# Questions and Answers on a Nanobody for ParM

The target is the chromosome segregation protein ParM, possibly one domain of it.

Target sequence: MNKKNRLSKNQKDALFILALLESKNKTNPVAVTKVRSMVESTRAGVLDPSNFRKGIHMLASRGLIEVGRYKDLSLAMKLTSLGRHDAAKIYRERTGEQLDIKNTEDEQITIFDNKEGLHHDI

Starting nanobody, numbered sequentially along the chain: QVQLVESGGGLVQAGDSLRLSCAASGRTFSDLDMGWFRQAPGKERERVASIDYDGSLIDYADSVKGRFTISRDNAKRTLYLQMNTLKPEDTAVYYCAAADDDGNHYWGQGTQVTVSS

Co-folded model of the target and the binder:
């Protein structure tokens, strides 16, 4: 465990949401605003958009997620191989289930496909 | 709601420069991600450049890197696109676009840029 790189509550919740979506075979990039909305639903509260976005930038700078945009202006993200390991730990702690960690190639992608079907909340 | 009004389009010759402006009204400008898109006849609309609400994340289409510069002035509620070294293939209707933190998207009516050789 590296104590210099402690994850905030917002960051842990974001990684959990991404892991949950992958556990449902939804590995496509997902809008940052959608993830924030799903986190808000689990807490029954409102998050500050600026703080949430800062936390997402920090996850990306640590190599735990990739950030890009759909063909419109929507900022989107997905787990990297490295981030999936952290997310799998959080997923197991919260659900008791193992996340199937897949060996995927990480890429810097500035435009994602806009074929997103992730509309259901947890 | 957000309203976006573009200006600065026109007819120019290859090698010329143009500066597009987009005035935003309505919702707080500093919460909006913004960008410039363009659509040439018979082609799909494409992202030209985008800029985050605080200016920290900027990207460009490969075809315009080094020639175009996106910027924003939050105090004036205005988005800019400086277009240098224009080429005939830059001919298109240019649209200002914004996205708020709830995922709503807003578009201007567009301004024509025509670059003749």
């Amino acid at each position: 465990m590296n104590k210099k790189n402690r994850l905030s509550k917002n960051q842990k919740d974001a990684l959990f949401i991404l892991a949950l979506l992958e556990s449902k075979n939804k590995t496509n990039p997902v809008a940052v605003t959608k993830v924030r909305s799903m986190v808000e639903s689990t807490r029954a509260g409102v998050l500050d958009p600026s703080n949430f976005r800062k936390g997402i930038h920090m996850l990306a700078s640590r190599g735990l997620i990739e950030v890009g945009r759909y063909k419109d202006l929507s900022l989107a993200m997905k787990l990297t191989s490295l981030g999936r390991h952290d997310a799998a730990k959080i997923y197991r702690e919260r659900t008791g289930e193992q996340l199937d960690i897949k060996n995927t190639e990480d890429e810097q992608i500035t435009i994602f496909d806009n074929k997103e079907g992730l509309h259901h909340d947890i | 709601q957000v309203q976006l009004v573009e200006s600065g389009g026109g007819l120019v010759q290859a090698g010329d420069s143009l500066r597009l402006s987009c005035a935003a009204s309505g919702r707080t400008f500093s919460d909006l991600d913004m960008g410039w898109f363009r659509q040439a006849p018979g082609k799909e609309r494409e992202r030209v450049a985008s800029i985050d609400y605080d200016g920290s994340l900027i990207d460009y289409a490969d075809s315009v890197k080094g020639r175009f510069t996106i910027s924003r002035d939050n105090a004036k509620r205005t988005l800019y696109l400086q277009m240098n070294t224009l080429k005939p293939e830059d001919t298109a209707v240019y649209y200002c676009a914004a996205a708020d933190d709830d995922g709503n998207h807003y578009w201007g009516q567009g301004t024509q840029v025509t670059v003749s050789s």

Every structure and every binding outcome described here is computed; none has been measured in a laboratory.

## 1. Asp101→Glu

Q: Asp101 sits in the binder's third CDR loop. Its backbone hydrogen-bonds to the target's Arg36, and the residue rests against the target's Pro49. Before I put Asp101→Glu on the order sheet, tell me: does it hurt binding to the target?

A: Yes, binding is predicted to suffer, so Asp101 stays. The new side chain has no reliably modelled position. The charge is unchanged, so the extra length of Glu is the likelier problem.

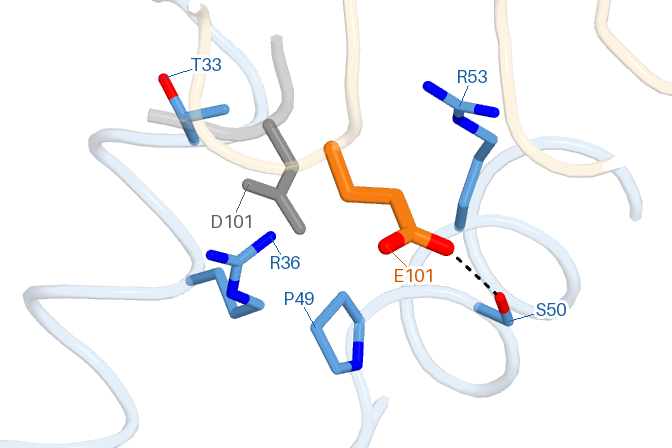
Close-up of Asp101→Glu, old side chain gray, new one orange, and the target's Thr33, Arg36, Pro49, Ser50 and Arg53 blue. Here and below, any dashes link polar atoms that lie close in one sampled model; the text goes by what most predictions agree on, which may be fewer bonds.

## 2. Asp59→Glu

Q: Asp59, in the second CDR loop, only grazes the target's Arg69. Weaker or stronger: the binder with Asp59→Glu?

A: Weaker, by prediction, and the best design so far keeps Asp59. Where Glu59 would settle is unclear. Such a slight original contact doesn't explain the loss.

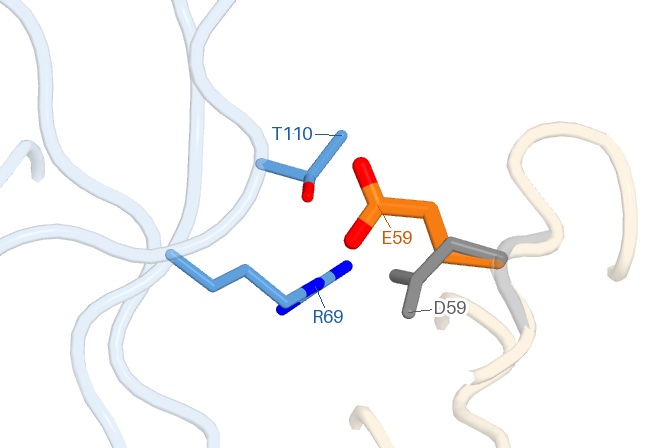
Close-up of Asp59→Glu, laid onto the earlier design's pose, with the target's Arg69 and Thr110.

## 3. Ser50→Ile/Leu57→Phe

Q: Both residues belong to the second CDR loop. Ser50 lightly meets the target's Arg69 and Leu73, while Leu57 just reaches the target's Leu75. Does Ser50→Ile/Leu57→Phe disrupt the binder's association with the target?

A: Yes, the predicted association is disrupted, and neither substitution is kept. Neither new side chain is placed with confidence. Both are bulkier than what they replace, which may be hard to fit here, but the pair can't be separated.

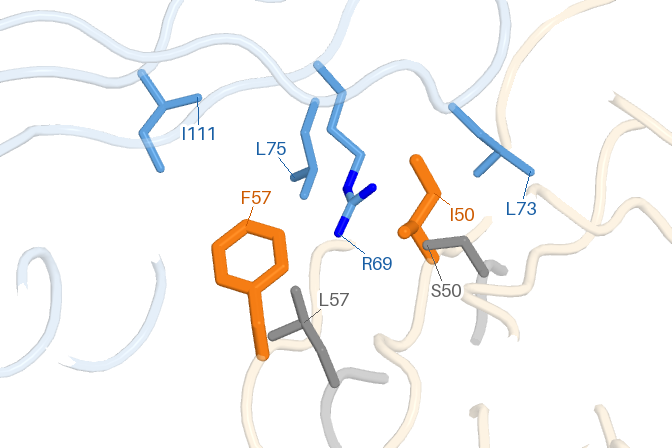
Close-up of Ser50→Ile/Leu57→Phe with the target's Arg69, Leu73, Leu75 and Ile111.

## 4. Tyr53→Glu

Q: Tyr53, in the second CDR loop, lies against the target's Arg53. If the Tyr53→Glu candidate were made, would it lose grip on the target?

A: Yes, its grip is expected to loosen, so Tyr53 remains. An acid facing an arginine sounds attractive, yet no dependable contact is modelled for Glu53. Perhaps the broad aromatic surface of Tyr matters more here than a negative charge.

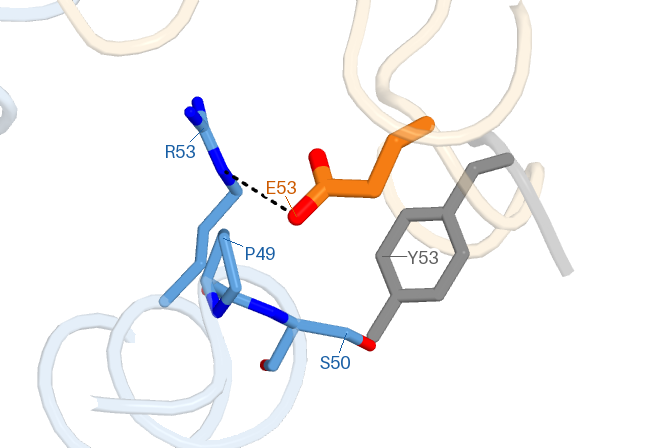
Close-up of Tyr53→Glu with the target's Pro49, Ser50 and Arg53.

## 5. Ala99→Ser

Q: Ala99, in the third CDR loop, sits against the target's Leu73. After Ala99→Ser, does the binder bind the target more or less avidly?

A: Less avidly, the prediction says, and Ala99 is retained. The model gives no trustworthy placement for Ser99. The likely reason is polarity: a hydroxyl group is a poorer partner for a greasy leucine than a plain methyl.

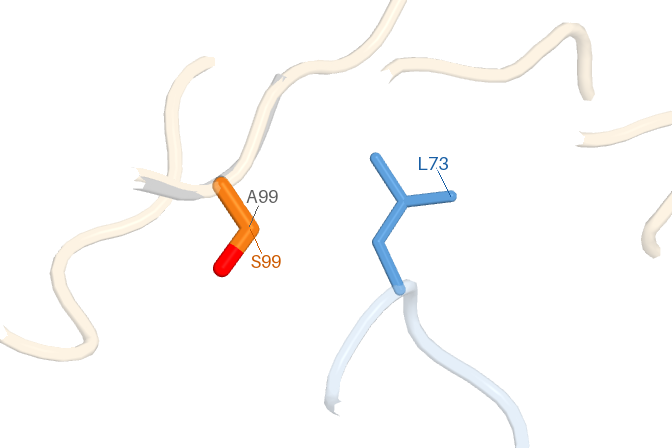
Close-up of Ala99→Ser, laid onto the earlier design's pose, with the target's Leu73.

## 6. Asp33→Tyr/Leu57→Asp/His105→Arg

Q: Asp33, in the first CDR loop, forms salt bridges with the target's Arg53 and Arg69. Leu57 slightly touches the target's Leu75. His105, in the third loop, hydrogen-bonds to the target's Asp72 and Ser74 and also lies against Asp72. Would Asp33→Tyr/Leu57→Asp/His105→Arg likely compromise the hold of the binder on the target?

A: Yes, the predicted hold is compromised, and all three substitutions are dropped. None of the new side chains has a settled position. Losing the acid at 33 removes a charge match with two arginines, a plausible contributor, though the trio hides each one's share.

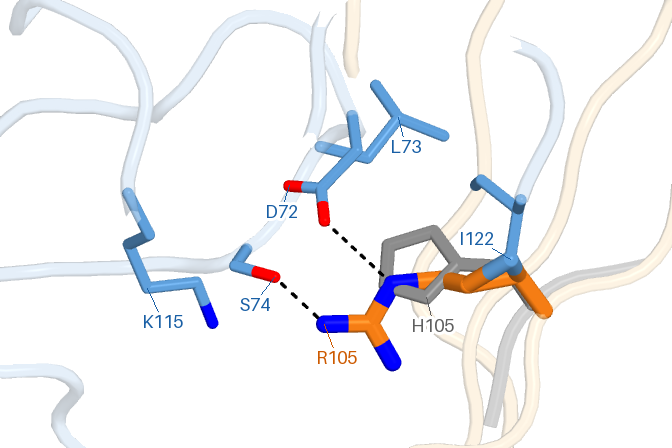
Close-up of His105→Arg with the target's Asp72, Leu73, Ser74, Lys115 and Ile122.

## 7. Asp100→Tyr

Q: Asp100, in the third CDR loop, has no steady contact with the target. Before Asp100→Tyr goes on the order sheet, does it hurt binding?

A: Yes, binding is predicted to suffer, and Asp100 stays in the best design so far. Tyr100 gains no contact that can be trusted. With nothing touching the target beforehand, the contacts leave this result unexplained.

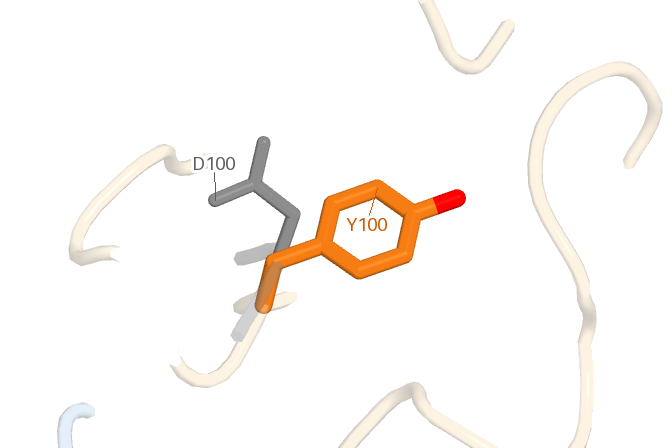
Close-up of Asp100→Tyr; no target residue is close enough to be drawn.

## 8. Asp52→Tyr/Tyr53→Asp

Q: These neighbors share the second CDR loop. Asp52 makes a salt bridge with the target's Arg69, and Tyr53 lies against the target's Arg53. Weaker or stronger: the binder with Asp52→Tyr/Tyr53→Asp?

A: Weaker, according to the prediction, so both original residues stay. Neither replacement is confidently positioned. The candidate still has one acid and one tyrosine, but in swapped places, which hints that their order matters.

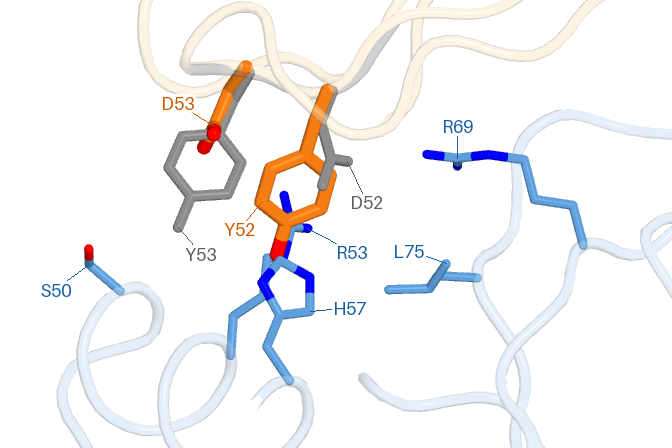
Close-up of Asp52→Tyr/Tyr53→Asp, laid onto the earlier design's pose, with the target's Ser50, Arg53, His57, Arg69 and Leu75.

## 9. Asp52→Pro/Tyr53→Leu

Q: The same two positions again: Asp52 pairs with the target's Arg69, and Tyr53 covers the target's Arg53. Does Asp52→Pro/Tyr53→Leu disrupt the binder's association with the target?

A: Yes, disruption is predicted, and the best design so far is unchanged. The new residues have no clear placement. Proline can't supply the negative charge that met Arg69, a likely part of the cost; leucine's share is unknown.

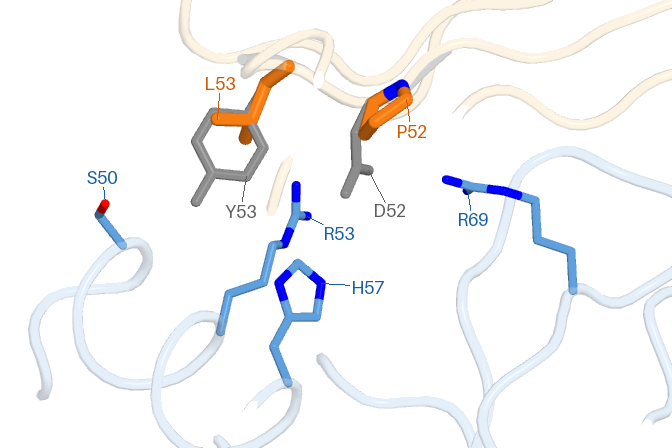
Close-up of Asp52→Pro/Tyr53→Leu, laid onto the earlier design's pose, with the target's Ser50, Arg53, His57 and Arg69.

## 10. Leu57→Ile/Asp59→Asn/Asp101→Lys

Q: In the second CDR loop, Leu57 and Asp59 have only faint contacts, with the target's Leu75 and Arg69 respectively. In the third, Asp101 hydrogen-bonds through its backbone to the target's Arg36 and leans on Pro49. If the Leu57→Ile/Asp59→Asn/Asp101→Lys candidate were made, would it lose grip on the target?

A: Yes, a looser grip is predicted, and none of the three is carried forward. All three new side chains lack a firm modelled position. Lysine puts a positive charge near the target's Arg36, which probably doesn't help, but the blame can't be divided.

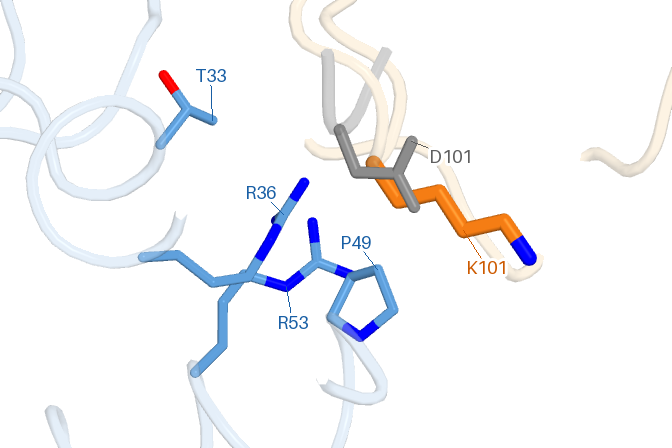
Close-up of Asp101→Lys with the target's Thr33, Arg36, Pro49 and Arg53.

## 11. Tyr53→Asp/Leu57→Phe

Q: Tyr53 rests on the target's Arg53, while Leu57 makes a marginal contact with the target's Leu75. After Tyr53→Asp/Leu57→Phe, does the binder bind the target more or less avidly?

A: Less avidly, it is predicted, so Tyr53 and Leu57 both stay. Neither newcomer shows a dependable contact. Losing the aromatic ring at 53 is one plausible cause, but the pair was only tried together.

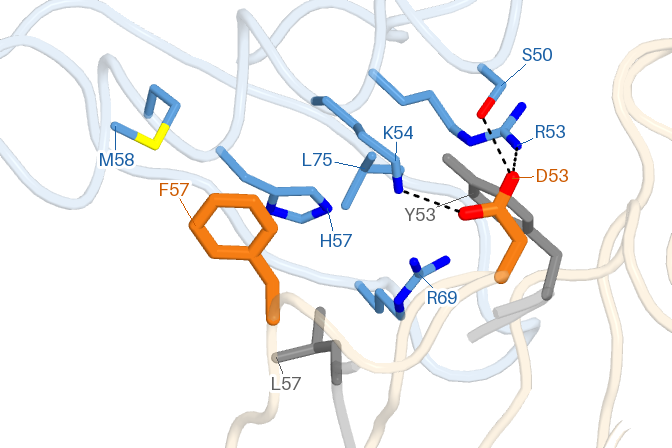
Close-up of Tyr53→Asp/Leu57→Phe with the target's Ser50, Arg53, Lys54, His57, Met58, Arg69 and Leu75.

## 12. Gly35→Ala/Ser50→Thr/Asp102→Asn

Q: Gly35, at the first CDR, and Ser50, in the second, have slight contacts: Gly35 with the target's Leu73, Ser50 with Arg69 and Leu73. Asp102, in the third, forms a salt bridge with the target's Arg36. Would Gly35→Ala/Ser50→Thr/Asp102→Asn likely compromise the hold of the binder on the target?

A: Yes, the hold is predicted to weaken, and the best design so far stands. No new side chain is reliably placed. Asparagine is neutral, so it can't keep the salt bridge; that may contribute, alongside two changes whose effects are unknown.

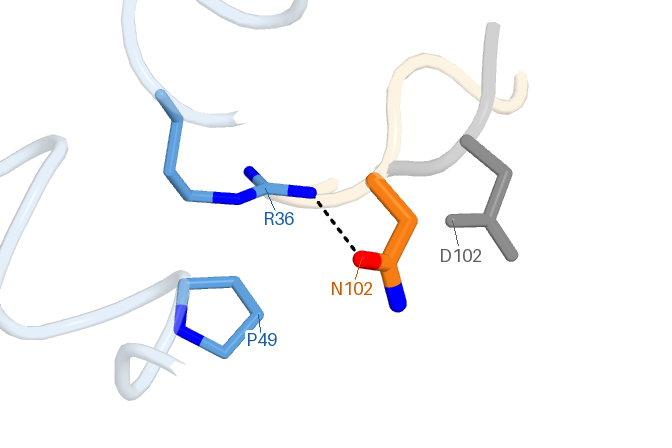
Close-up of Asp102→Asn with the target's Arg36 and Pro49.

## 13. His105→Arg

Q: His105 hydrogen-bonds to the target's Asp72 and Ser74 and lies against Asp72. Before His105→Arg, on its own, goes on the order sheet, does it hurt binding?

A: Yes, binding is predicted to suffer, and His105 is kept. A positive charge near Asp72 might look promising, yet Arg105 has no confident placement. The contacts don't reveal why it falls short.

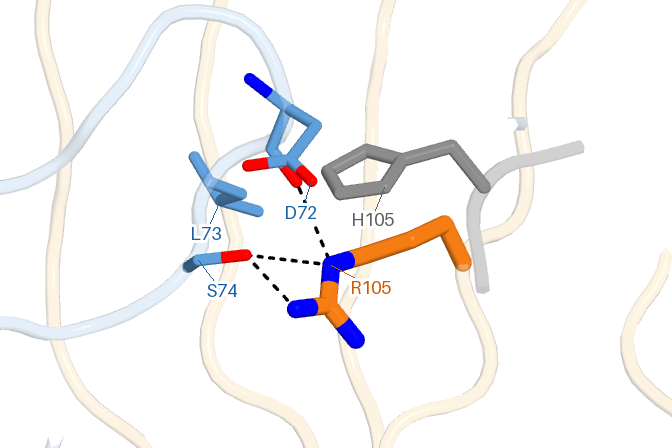
Close-up of His105→Arg with the target's Asp72, Leu73 and Ser74.

## 14. Asp102→Glu

Q: Asp102 forms a salt bridge with the target's Arg36. Weaker or stronger: the binder with Asp102→Glu?

A: Stronger, by prediction, and Glu102 joins the best design so far. The new side chain is modelled against the target's Pro49, without the former salt bridge. Glu keeps the negative charge and adds length, which may help it reach Pro49, but the contacts don't fully explain the gain.

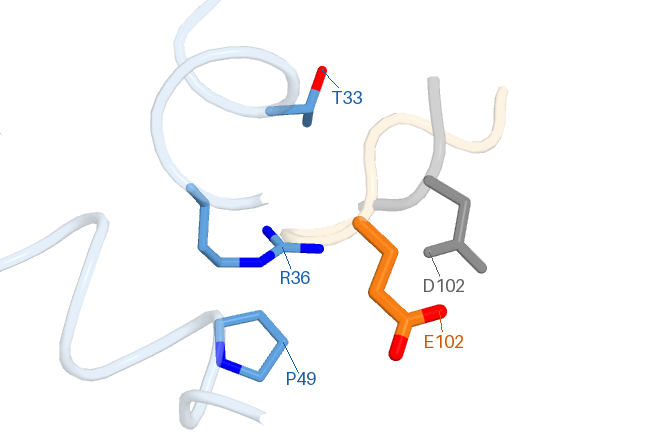
Close-up of Asp102→Glu with the target's Thr33, Arg36 and Pro49.

## 15. Ala99→Leu/His105→Gln

Q: Ala99 sits against the target's Leu73. In the current best design, His105 touches the target's Asp72 and Leu73, and its side chain hydrogen-bonds to Leu73's backbone. Does Ala99→Leu/His105→Gln disrupt the binder's association with the target?

A: No, association is predicted to be promoted, and by a wide margin. Both substitutions are carried forward with Glu102. Leu99 now meets Leu73 and Ser74; Gln105 keeps the earlier contacts and adds hydrogen bonds to Asp72 and Ser74. Leucine's larger greasy surface probably suits Leu73, though the pair shares the credit. There are costs: Asp52 loses its links to the target's His57 and Arg69, and Asp101 comes near the like-charged Asp48.

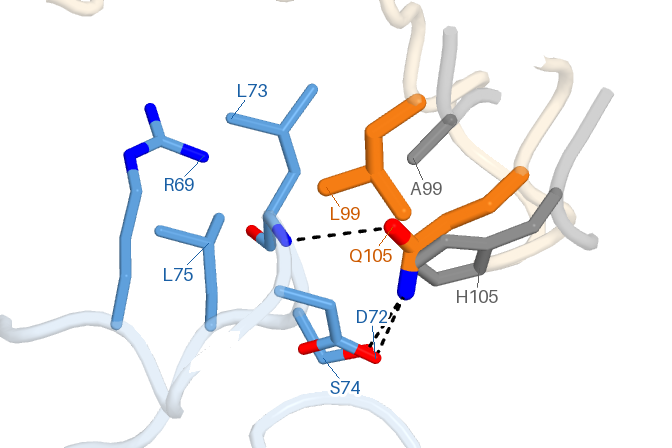
Close-up of Ala99→Leu/His105→Gln with the target's Arg69, Asp72, Leu73, Ser74 and Leu75.

## 16. Asp33→Asn/Asp101→Asn/Glu102→Pro

Q: Asp33 forms a salt bridge with the target's Arg69. Asp101 hydrogen-bonds through its backbone to Arg36 and rests on Pro49 and Ser50, with the target's Asp48 uncomfortably near. Glu102 leans on Pro49. If the Asp33→Asn/Asp101→Asn/Glu102→Pro candidate were made, would it lose grip on the target?

A: Yes, its grip is predicted to loosen greatly, and all three acids stay. None of the replacements has a credible position. Together they erase three negative charges facing an arginine-rich surface, the likely common thread, though no single one can be blamed.

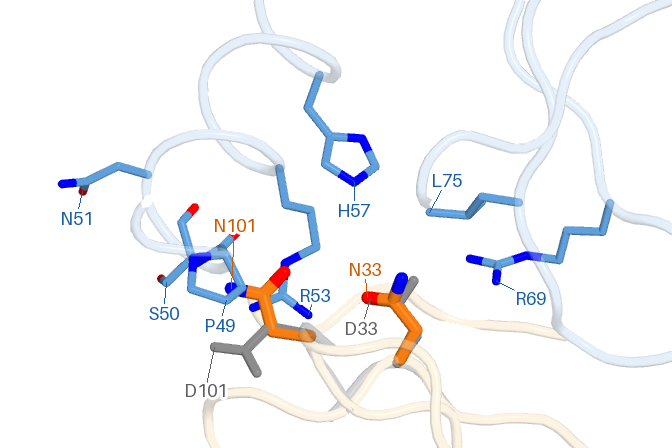
Close-up of Asp33→Asn/Asp101→Asn, laid onto the earlier design's pose, with the target's Pro49, Ser50, Asn51, Arg53, His57, Arg69 and Leu75.

## 17. Ser30→Thr/Met34→Trp/Leu57→Arg

Q: Ser30, in the first CDR loop, has no steady target contact, and nearby Met34 only brushes the target's Leu73. Leu57, in the second, lightly touches the target's His57. After Ser30→Thr/Met34→Trp/Leu57→Arg, does the binder bind the target more or less avidly?

A: More avidly, it is predicted, and all three join the best design so far. Thr30 still lacks a steady contact and Trp34 still only brushes Leu73. Arg57's side chain hydrogen-bonds to the backbone of the target's Val67, despite lying near the like-charged Arg69. Elsewhere, Asp52 regains its salt bridge with Arg69, and Asp101 leaves Asp48 and reaches Arg53. Arg57's polar reach may help, but the trio was never split.

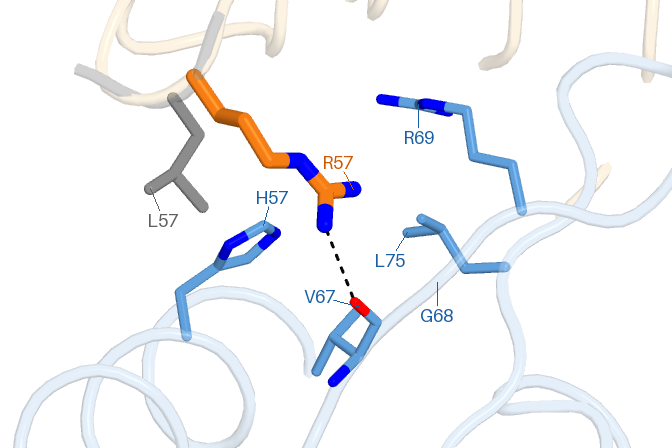
Close-up of Leu57→Arg with the target's His57, Val67, Gly68, Arg69 and Leu75.

## The overall best design

Q: Which design finishes on top?

A: The last candidate, carrying Ser30→Thr, Met34→Trp, Leu57→Arg, Ala99→Leu, Asp102→Glu and His105→Gln. It is predicted to bind far better than the starting nanobody.

Final sequence: QVQLVESGGGLVQAGDSLRLSCAASGRTFTDLDWGWFRQAPGKERERVASIDYDGSRIDYADSVKGRFTISRDNAKRTLYLQMNTLKPEDTAVYYCAALDDEGNQYWGQGTQVTVSS

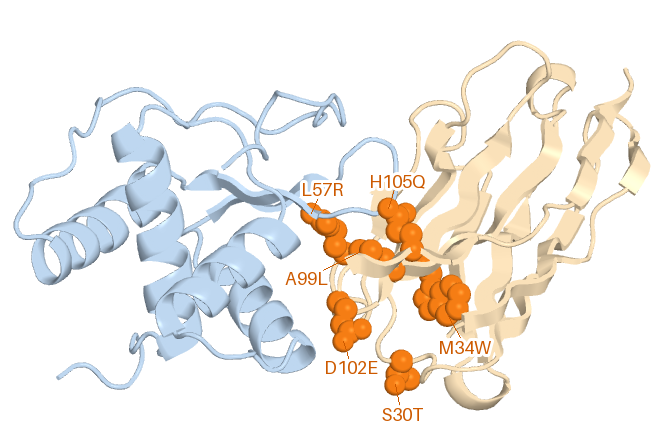
The whole final complex, target pale blue and binder pale orange, with the side chains that differ from the start as orange spheres.

## What this target wants from a binder

Q: Which positions carry the interface, and what does each need?

A: The predictions favor acids facing the target's arginines. Asp33 and Asp52 both pair with Arg69 in the final model, and every candidate that replaced either one fell back, though always in company. Asp101 looks exacting: even Glu, tried alone, was predicted to be worse. At 102 the preference runs the other way, with Glu ahead of Asp.

Tyr53 is best left aromatic. Glu alone weakened the predicted binding, and Asp and Leu appeared only in losing combinations.

Around the target's Leu73, the predictions favor a greasy side chain at 99: Ser alone did worse, while Leu did well alongside Gln105. At 105, a neutral side chain that can hydrogen-bond near Asp72 and Ser74 seems suitable; Arg alone did not. Arg57 is promising, but its benefit is untested apart from Thr30 and Trp34.

Q: What should be avoided?

A: Avoid stripping negative charge from the loops that face the arginines, and don't assume that a similar residue is a safe one: Asp59→Glu was also predicted to hurt. Distance from the target is no guarantee either, since Asp100→Tyr fell back without any steady contact to lose. Bulkier residues at 50 appeared only in losing groups, so caution there is reasonable but unproven.